Seventeen trials on a nanobody against an Aeromonas toxin-domain protein

The target is a zonular occludens toxin domain-containing protein from Aeromonas, and the sequence shown may be only one domain of it. The binder is a nanobody of 116 residues. Every structure and every binding outcome described here is a computed prediction, not a laboratory finding. Residues are numbered sequentially along each chain, so the binder's numbers are not those of an antibody numbering scheme.

Target sequence: MITLITGTPGSGKTLRCVEMLADLRNSDDPKTRSRLIFSNIIDLAPEIGAVAEFDPLRWMDLPEGSLIVVDEFQDFWPSRPSGSKRPESVAALNTHRHRGIDFVLLTQHPGLVDQDIRALVGRHLHAYRPRAQEHSVWYEWSYCETACQPKLKPIPEKKSSTKIFLLCINPQ

Starting binder sequence: EVQLVESGGGLVQAGGSLRLSCAASGSTVKDLVVGWYRQAPGKQRVVVASINVVDEPKYSNSVKGRFTISRDNAKNTVYLQMNSLKPEDTAVYYCWLMTENPRNYWGQGTQVTVSS

Structure prediction before any mutation:
């Protein structure tokens, strides 16, 4: 699974990520609870039991079953010109499910990142904080939604895969 | 206090074998995540192998098929059997343990040198 978390500055992207990691560590399944986590979010690594010493561009060298968290991931996998050669780290992503490796990738906007990675996103969480409020509105898609907004149009026979929920963000 | 003490490092020729040991005190190795990291000169410390809480071993691609991680709960000890050693395996090897809290603990390291 490749999970993308996007949002404006101060929207609570990192807090949402930490909440997801804490839920993992509190799982009733011992295998899930003890999962190896590699994260470049240094301030949070000791509290989650994550390992900060890794190279995101060498993720394919990490053990099978690892969870890989990359904040500011456009710094490692920026948008590329159409038809350009794929880096090894991007080309290898087609095998990540087979290796049992999952990703949580954080950036401000999907447009900042590699197009082949956007195509592989299986879950997209986007945060919006209206008018400097103390809470954020969250959207969720089962794909990378580059508009970062729910689409409003006359309804076909099926509901959108967009989910909306409220999360109170405390930036402290 | 959790302490991890590695032993069994040394100099070996390419194609040879070594067995590393890690004696733990202040924590069990049973039912925890334990593993081995290595740091080659001038490089970042990287994971080599681990055992999860249900005794499933996991390996980095660079050592898969050559290295075997195990633990002996009665001796509170973690092992790394290293076979078919290559010069690129030259590094300081660190024992590692993650507790239920969760917190990561590291040993002082043992040098492994593989000559060509």
């Amino acid at each position: 699974m490749i999970t993308l978390i996007t949002g404006t500055p101060g929207s609570g992207k990192t807090l949402r990520c930490v909440e997801m990691l804490a839920d993992l560590r509190n799982s009733d399944d011992p295998k899930t609870r003890s999962r190896l986590i590699f994260s470049n979010i240094i301030d949070l690594a000791p509290e989650i039991g994550a390992v900060a010493e890794f190279d995101p561009l060498r993720w394919m060298d990490l053990p099978e079953g690892s969870l890989i968290v990359v904040d500011e991931f456009q710094d490692f996998w920026p948008s590329r010109p159409s038809g350009s050669k794929r880096p090894e780290s991007v080309a290898a992503l087609n095998t990540h499910r087979h290796r049992g490796i999952d990703f949580v990738l954080l950036t401000q906007h999907p447009g900042l990142v590699d197009q082949d990675i956007r195509a592989l996103v299986g879950r997209h969480l986007h945060a919006y904080r209206p008018r400097a409020q103390e809470h954020s509105v969250w959207y969720e898609w089962s794909y990378c939604e580059t508009a970062c907004q729910p689409k409003l149009k006359p309804i076909p026979e099926k509901k959108s895969s967009t989910k909306i929920f409220l999360l109170c963000i405390n930036p402290q | 206090e959790v302490q991890l003490v590695e032993s069994g490092g040394g100099l070996v020729q390419a194609g040879g074998s070594l067995r590393l040991s890690c004696a733990a005190s202040g924590s069990t190795v049973k039912d925890l995540v334990v593993g081995w990291y290595r740091q080659a000169p001038g490089k970042q410390r990287v994971v080599v192998a681990s055992i999860n809480v249900v005794d499933e071993p996991k390996y980095s691609n660079s050592v898969k098929g050559r290295f075997t991680i195990s633990r002996d709960n009665a001796k509170n000890t973690v092992y790394l059997q290293m076979n078919s050693l290559k010069p690129e395996d030259t590094a300081v090897y660190y024992c590692w343990l993650m507790t239920e809290n969760p917190r990561n603990y590291w040993g002082q390291g043992t040098q492994v040198t593989v000559s060509s």

The starting design is modelled against a patch of the target that mixes charged residues with small and greasy ones. In CDR1, binder V33 packs against target S34. In CDR2, V53 touches target P30 and S34, while E56 forms a salt bridge with target K31. In CDR3, W96 rests on target L36, M98 and P102 both contact target R25 and G49, and N104 hydrogen-bonds to the backbone of target G49 and A50. The framework contributes too: R45 pairs with target E53, K64 pairs with target E64, and V47 packs on target F38 and P63. Each trial below changes the running best, which at first is this starting design.

Trial 1 makes three replacements: V33I in CDR1, with V54L and E56G in CDR2. Does the starting design gain from them?
Prediction: the set is expected to hurt, and the starting design stays the running best. Before the change, V33 packs on target S34, V54 only grazes target K31, and E56 holds K31 through a salt bridge. The model finds no reliable placement for the new version, so its contacts cannot be read. One likely factor is that glycine has no side chain to offer K31 a negative charge, though the three replacements are not separated.

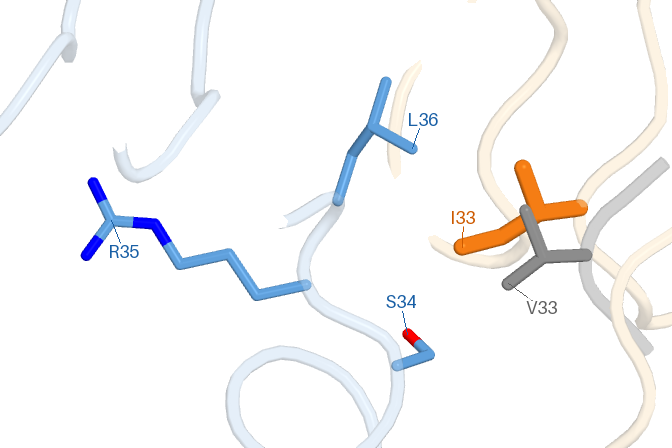
Close-up of V33I, with the old side chain gray, the new one orange, and target residues S34, R35 and L36 blue. Each close-up shows one of several predicted models, with close polar atoms joined by dashes; only those that persist from model to model count as bonds in the text.

Trial 2 enlarges two neighbours in CDR2, V53I and V54Y. Do bulkier side chains help here?
Prediction: predicted binding is reduced, and the running best is unchanged. V53 starts out packed on target P30 and S34, with V54 just reaching target K31. The altered pair gives no dependable pose. Both new side chains could in principle offer more contact surface, so the known contacts do not explain the loss.

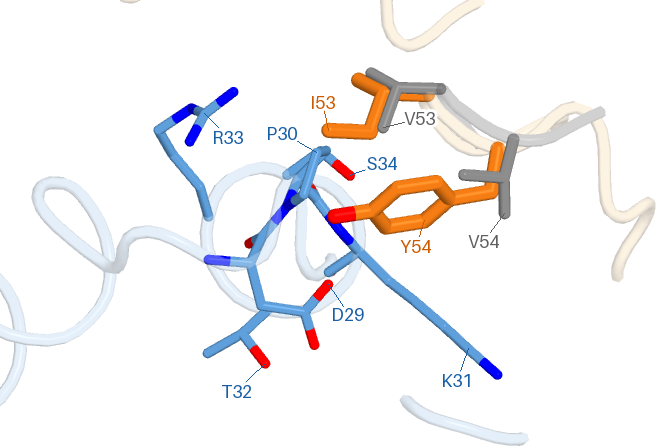
Close-up of V53I and V54Y, laid onto the earlier design's pose, near target residues P30, K31 and S34.

Trial 3 pairs V54Y in CDR2 with N104Q in CDR3. What becomes of the starting design?
Prediction: the pair is predicted to be harmful, so neither replacement is kept. N104 hydrogen-bonds to the backbone of target G49 and A50, while V54 has only a marginal contact with target K31. The modelled complex is again too uncertain to show what replaces these. Glutamine carries the same amide group as asparagine on a longer side chain, so lost polarity is not the answer, and the cause stays open.

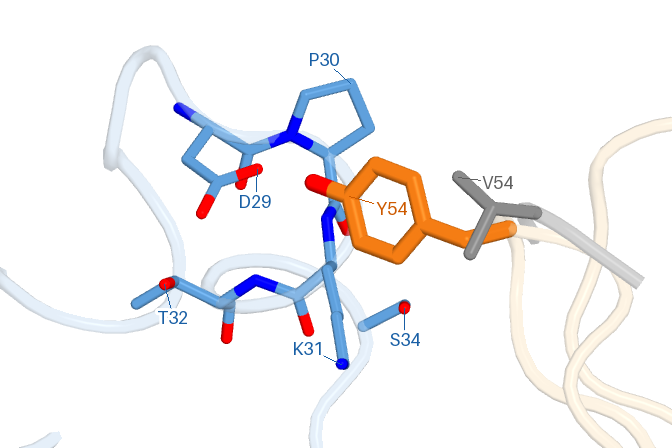
Close-up of V54Y, laid onto the earlier design's pose, near target residues P30, K31 and S34.

Trial 4 turns three positions greasier: K58F and Y59F in CDR2, and N104L in CDR3. Is that a good trade?
Prediction: predicted affinity is lower, and the starting design remains the running best. K58 and Y59 lie at the edge of the contact with target P63 and E64, whereas N104 is bonded to the backbone of target G49 and A50. No trustworthy pose emerges for the triple change. A plausible contributor is leucine's inability to hydrogen-bond through its side chain, but the trial does not isolate it.

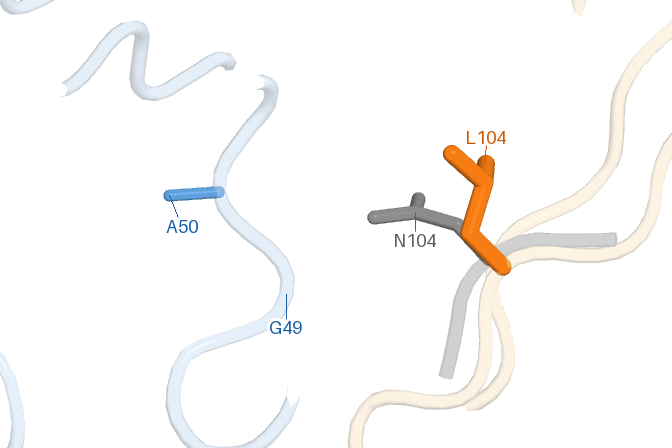
Close-up of N104L, laid onto the earlier design's pose, near target residues G49 and A50.

Trial 5 combines V54Y and K58A in CDR2 with P102Y in CDR3. How does this set compare with the starting design?
Prediction: predicted binding is improved, and all three replacements carry forward in a new running best. Y54 now packs on target P30 and K31, where V54 hardly reached K31. A58 keeps only the slight contact with target P63 and E64 that K58 had. At 102, proline's packing on target R25, I48 and G49 gives way to tyrosine's packing on R25 and R33, plus a hydrogen bond to the backbone of R25. Nearby, binder R103 gains contact with target P46, while V53 loses S34. Tyrosine's larger aromatic, polar side chain probably suits the arginines, though credit belongs to the set.

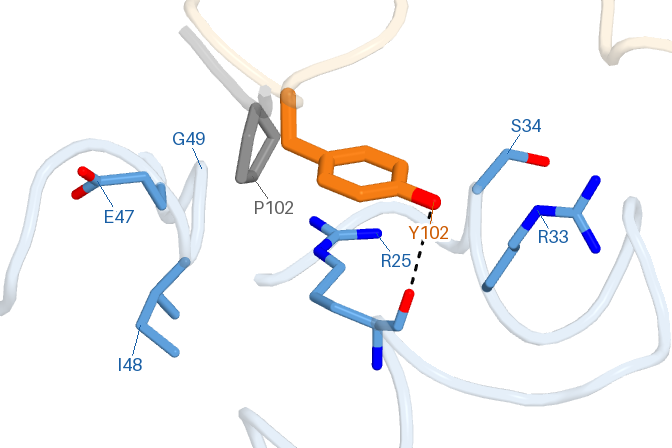
Close-up of P102Y, near target residues R25, R33, E47, I48 and G49.

Trial 6 changes V33F in CDR1 and N101Y and Y102R in CDR3. Can the running best take them?
Prediction: the combination is expected to hurt badly, and none of it is kept. V33 packs on target S34, N101 sits at the fringe near target E47, and Y102 both packs on target R25 and R33 and bonds to the backbone of R25. The model cannot settle the new complex. An arginine at 102 would bring positive charge towards two target arginines, and that repulsion is a reasonable suspect among the three changes.

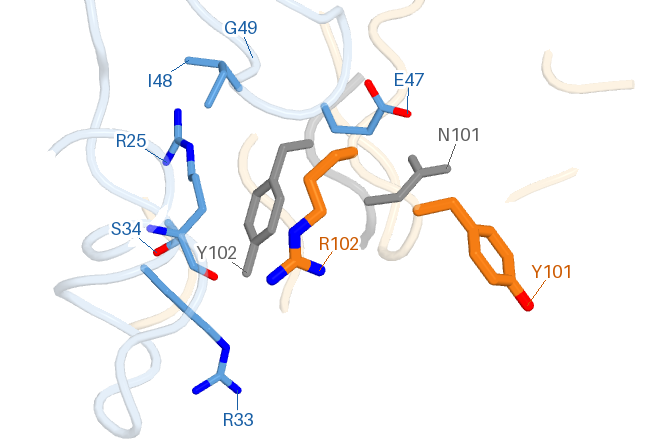
Close-up of Y102R and N101Y, laid onto the earlier design's pose, near target residues R25, R33 and E47.

Trial 7 tests V53A in CDR2 together with N104L in CDR3. Does trimming one side chain and removing the polarity of another matter?
Prediction: predicted affinity is far lower, and the running best stands. In that design V53 packs on target P30, and N104 hydrogen-bonds to the backbone of target G49. Neither replacement yields contacts that can be trusted. Leucine cannot supply the hydrogen bond, which may account for part of the drop. The share due to alanine is unknown.

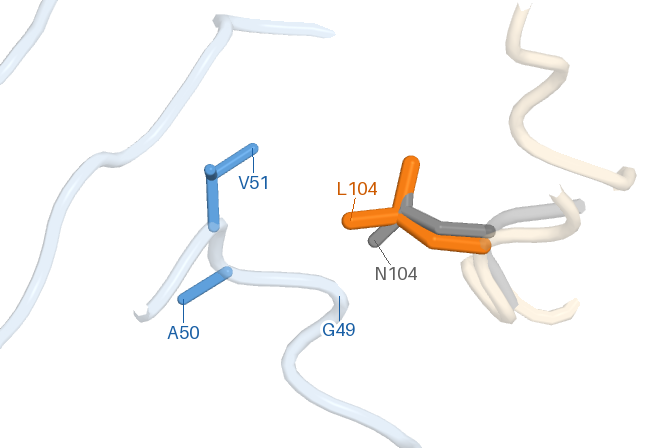
Close-up of N104L, near target residues G49, A50 and V51.

Trial 8 puts aspartate at two CDR2 positions, S50D and E56D. One adds a negative charge and the other keeps one. What follows?
Prediction: the pair is predicted to be very harmful, and both replacements are dropped. S50 has a light contact with target L36 and P63, and E56 makes the salt bridge with target K31. With aspartate at both sites, the pose is no longer dependable. A charge at 50 would sit close to hydrophobic L36 and P63, a poor match that may contribute.

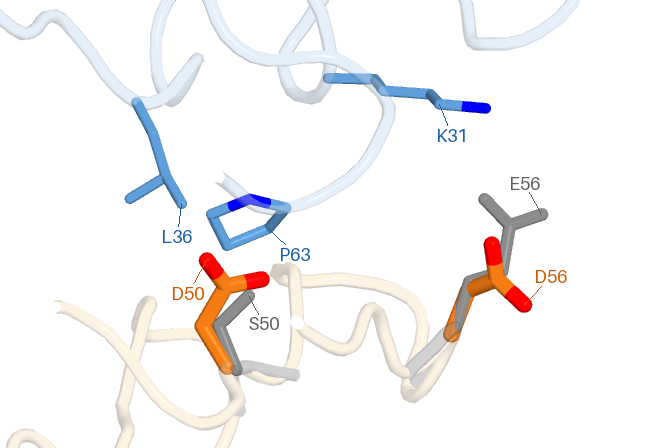
Close-up of E56D and S50D, laid onto the earlier design's pose, near target residues K31, L36 and P63.

Trial 9 makes three CDR2 replacements: N52F, Y54D and Y59F. How does the running best respond?
Prediction: predicted binding is greatly reduced, and the running best does not change. Beforehand, N52 only skims target K31, Y54 packs on target P30 and K31, and Y59 makes slight contact with target P63. No contacts can be assigned with confidence afterwards. Aspartate near K31 would seem a fair match by charge, so the earlier contacts do not explain so large a loss.

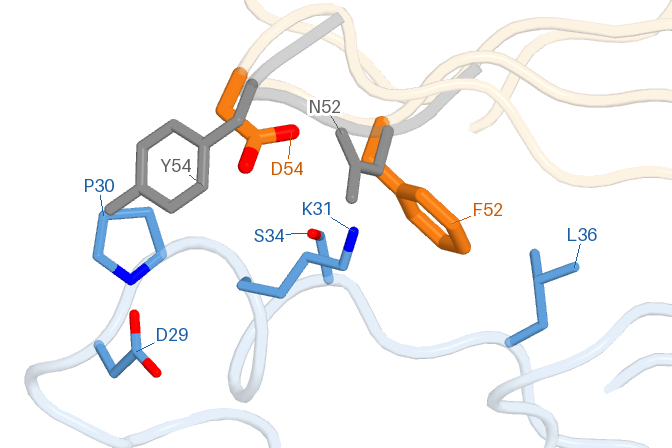
Close-up of Y54D and N52F, near target residues P30, K31 and S34.

Trial 10 makes Y54V in CDR2 with M98R and T99D in CDR3. Do two new charges and a smaller side chain shift the balance?
Prediction: predicted binding is essentially unchanged, so the running best is retained. V54 loses the contacts Y54 had with target P30 and K31. M98 packs on target R25 and S34; its arginine replacement still packs on S34 and bonds to the backbone of S34 and R35, but lies near the like charge of R25. Position 99 has no steady contact either way. Elsewhere, R45 packs on target E53, V53 on S34 and Y102 on E47. These gains may offset the repulsion and the lost packing.

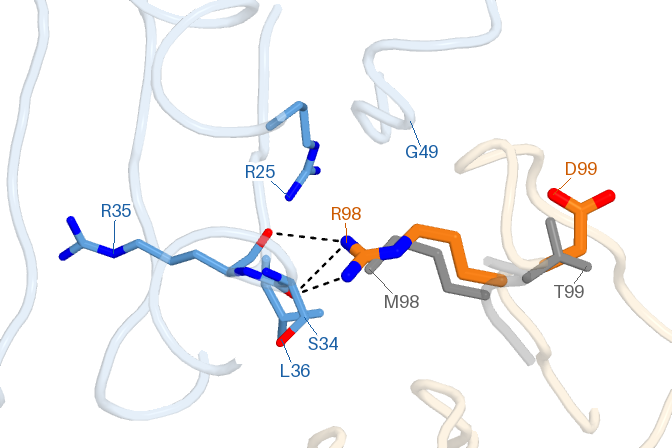
Close-up of M98R and T99D, near target residues R25, S34, R35 and G49.

Trial 11 replaces two adjacent CDR2 residues, V53I and Y54T. Is the running best better with them?
Prediction: the pair is predicted to be helpful, and both replacements enter the new running best. I53 packs on target P30 and S34, whereas V53 touched only P30. T54 keeps just a faint contact with target K31, giving up the packing Y54 had on P30 and K31. Binder W106 also gains target V51, while V33 loses S34. Isoleucine's larger hydrophobic side chain may explain the wider contact at 53, but the two changes are not tested apart.

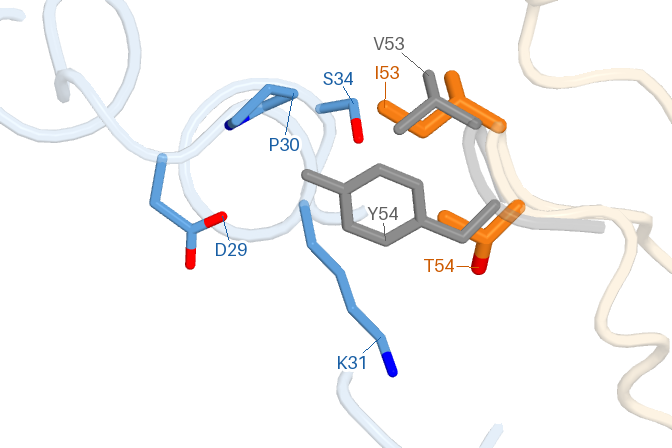
Close-up of V53I and Y54T, near target residues P30, K31 and S34.

Trial 12 replaces L32K in CDR1 with I53T and A58K in CDR2. Is added polarity welcome?
Prediction: the set is expected to hurt severely, and the running best is kept. L32 makes no steady target contact, I53 packs on target P30 and S34, and A58 packs on target P63. The new complex cannot be modelled with confidence. Threonine offers less hydrophobic surface than isoleucine at 53, which is one possible reason, although the lysines may matter as well.

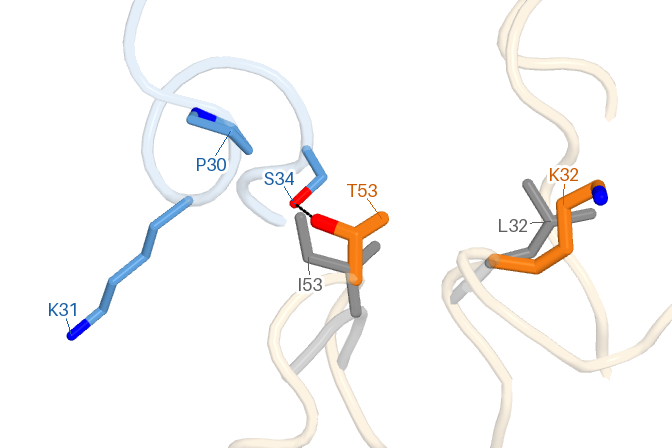
Close-up of I53T and L32K, near target residues P30, K31 and S34.

Trial 13 joins S50K in CDR2 to M98N in CDR3. What does the running best gain or lose?
Prediction: predicted affinity is much lower, and neither replacement is adopted. S50 lightly touches target L36 and P63, while M98 packs on target R25 and S34. The model offers no firm pose for the double change. Lysine would place a charge by two hydrophobic target residues, a likely but unproven part of the problem.

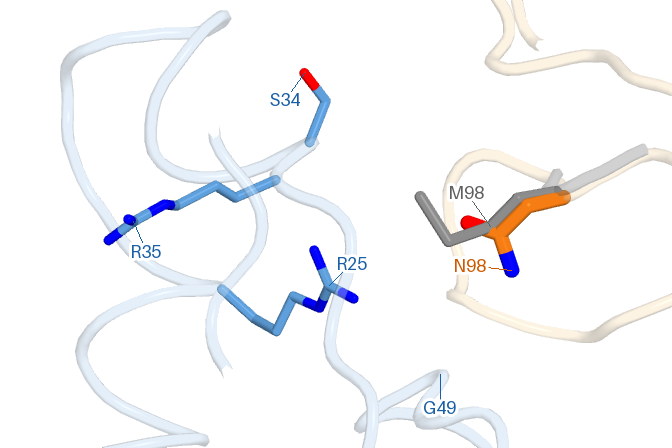
Close-up of M98N, laid onto the earlier design's pose, near target residues R25, S34, R35 and G49.

Trial 14 pairs Y59I in CDR2 with N104Q in CDR3. N104Q has appeared before, in a different background. What happens in this one?
Prediction: predicted binding is improved, and both replacements join the running best. Position 59 has no steady target contact before or after. At 104, the hydrogen bond moves from the backbone of target G49 to that of A50. V33 gains S34 and L36, and Q44 swaps its packing on E53 for a hydrogen bond to the backbone of D55, while M98 loses R25 and S34. Glutamine's longer side chain may allow the shift to A50, but the contacts do not show why this background accepts it when the starting design, changed alongside V54Y, did not.

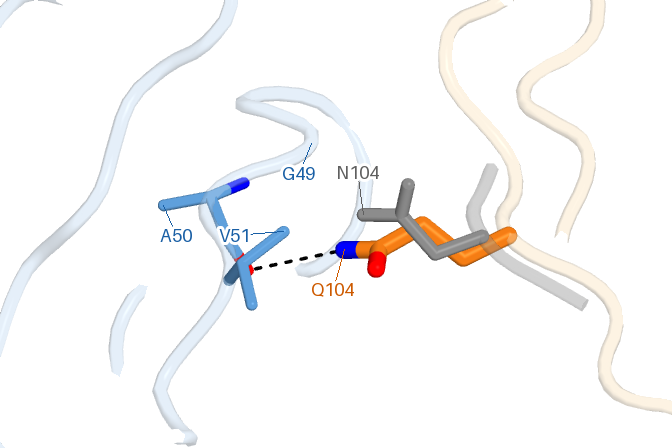
Close-up of N104Q, near target residues G49, A50 and V51.

Trial 15 makes I53W and A58V in CDR2 and M98N in CDR3. Does more bulk in CDR2 pay off?
Prediction: the set is predicted to be very harmful, and the running best is unaltered. The binder shifts on the target. I53 had packed on target P30 and S34, but W53 only brushes E64. Position 58 moves from P63 to D61, and position 98 from G49 to L36. V33 exchanges S34 and L36 for P63, while Y37 trades V51 for E53. Tryptophan may simply be too large for the original placement at 53, though the trial cannot single it out.

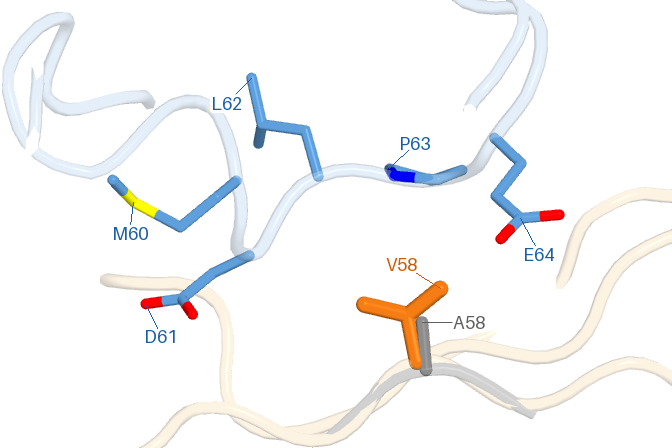
Close-up of A58V, with the old binder laid onto the new pose, near target residues D61, P63 and E64.

Trial 16 changes V33A in CDR1, A58P in CDR2 and M98F in CDR3. Can these three contact positions be altered together?
Prediction: predicted binding is sharply reduced, and all three are set aside. V33 packs on target S34 and L36, A58 on target P63, and M98 on target G49. No settled set of contacts replaces them. Alanine has less surface than valine to offer S34 and L36, which may be part of the cause.

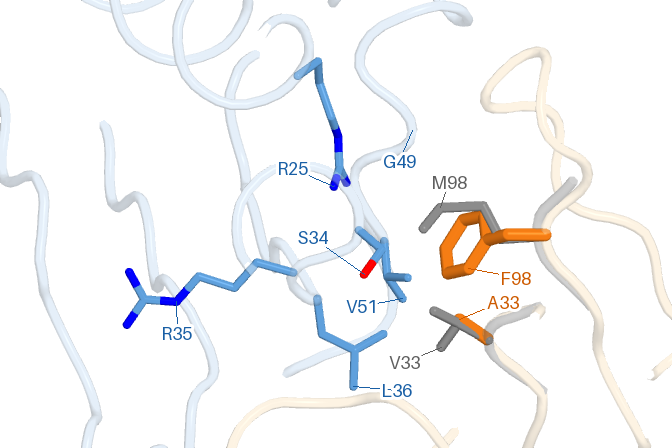
Close-up of M98F and V33A, laid onto the earlier design's pose, near target residues S34, L36 and G49.

Trial 17 replaces T54V in CDR2 and Y102K in CDR3. How does the running best fare?
Prediction: predicted affinity is lower, and the running best keeps T54 and Y102. V54 packs on target K31, a firmer contact than threonine's. K102 still packs on target R25 and bonds to the backbone of R33, and it adds contact with E47, but it loses the bond to the backbone of R25 and the packing on R33. Lysine also sits near the like charge of R25, a probable penalty that the gain at 54 does not appear to cover.

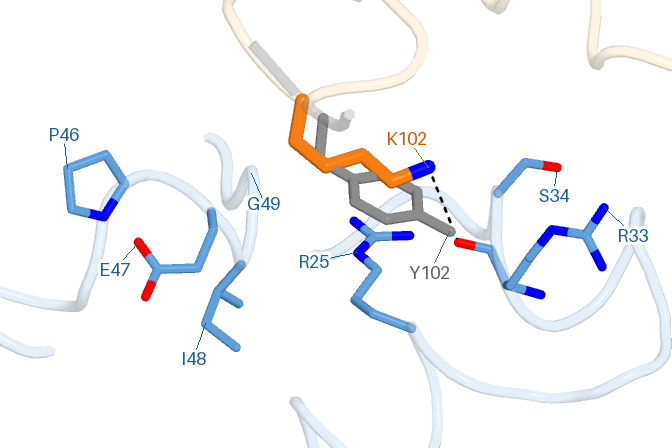
Close-up of Y102K, near target residues R25, R33, E47 and G49.

The overall best is therefore the design from trial 14. It differs from the start by V53I, V54T, K58A, Y59I, P102Y and N104Q, and its predicted binding is far better than the starting design's.

Final binder sequence: EVQLVESGGGLVQAGGSLRLSCAASGSTVKDLVVGWYRQAPGKQRVVVASINITDEPAISNSVKGRFTISRDNAKNTVYLQMNSLKPEDTAVYYCWLMTENYRQYWGQGTQVTVSS

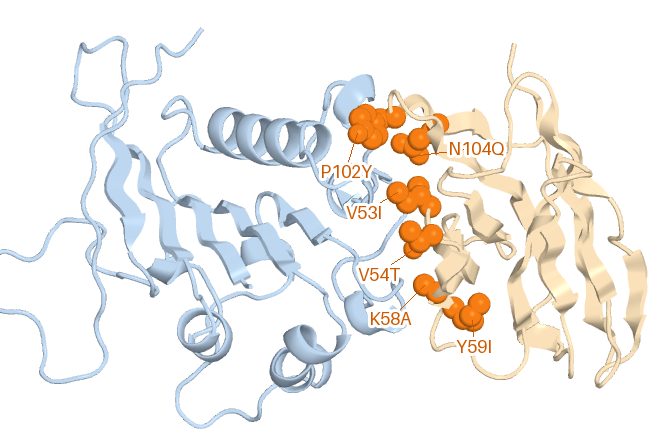
The whole final complex, with the target pale blue, the binder pale orange, and the side chains that differ from the start as orange spheres.

What this target appears to want, according to the predictions, is a binder that matches its charges at the edges and fits its small hydrophobic surfaces closely. Three salt bridges run through the final model: binder R45 with target E53, K64 with E64, and E56 with K31. Keeping glutamate at 56 is favored, since glycine and aspartate there both came with losses, each in company. Hydrophobic side chains at V47 and W96 cover target F38, L36, V51, L62 and P63.

At 102, the predictions favor tyrosine, a neutral aromatic that packs on target R25 and R33. Arginine and lysine there both accompanied losses, so positive charge is best avoided. At 104, a side chain that can hydrogen-bond to the backbone of target G49 or A50 is favored. Leucine lost in both of its trials, while glutamine lost in one background and gained in another.

At 53, isoleucine is the favored fit against target P30 and S34, though it too failed in an earlier combination. Alanine, threonine and tryptophan all fared badly in mixed sets. At 58, small alanine serves well beside target P63, and none of the larger replacements tried in its place helped. Valine at 33 and serine at 50 also look worth keeping; charge at 50, near target L36 and P63, went with heavy losses both times. Position 98 favors methionine over asparagine or phenylalanine, while arginine came out level in its one trial. Position 54 is harder to read, because its outcomes changed with the surrounding replacements. Most of these trials changed several residues at once, so each preference is a lead to test singly, not a settled rule.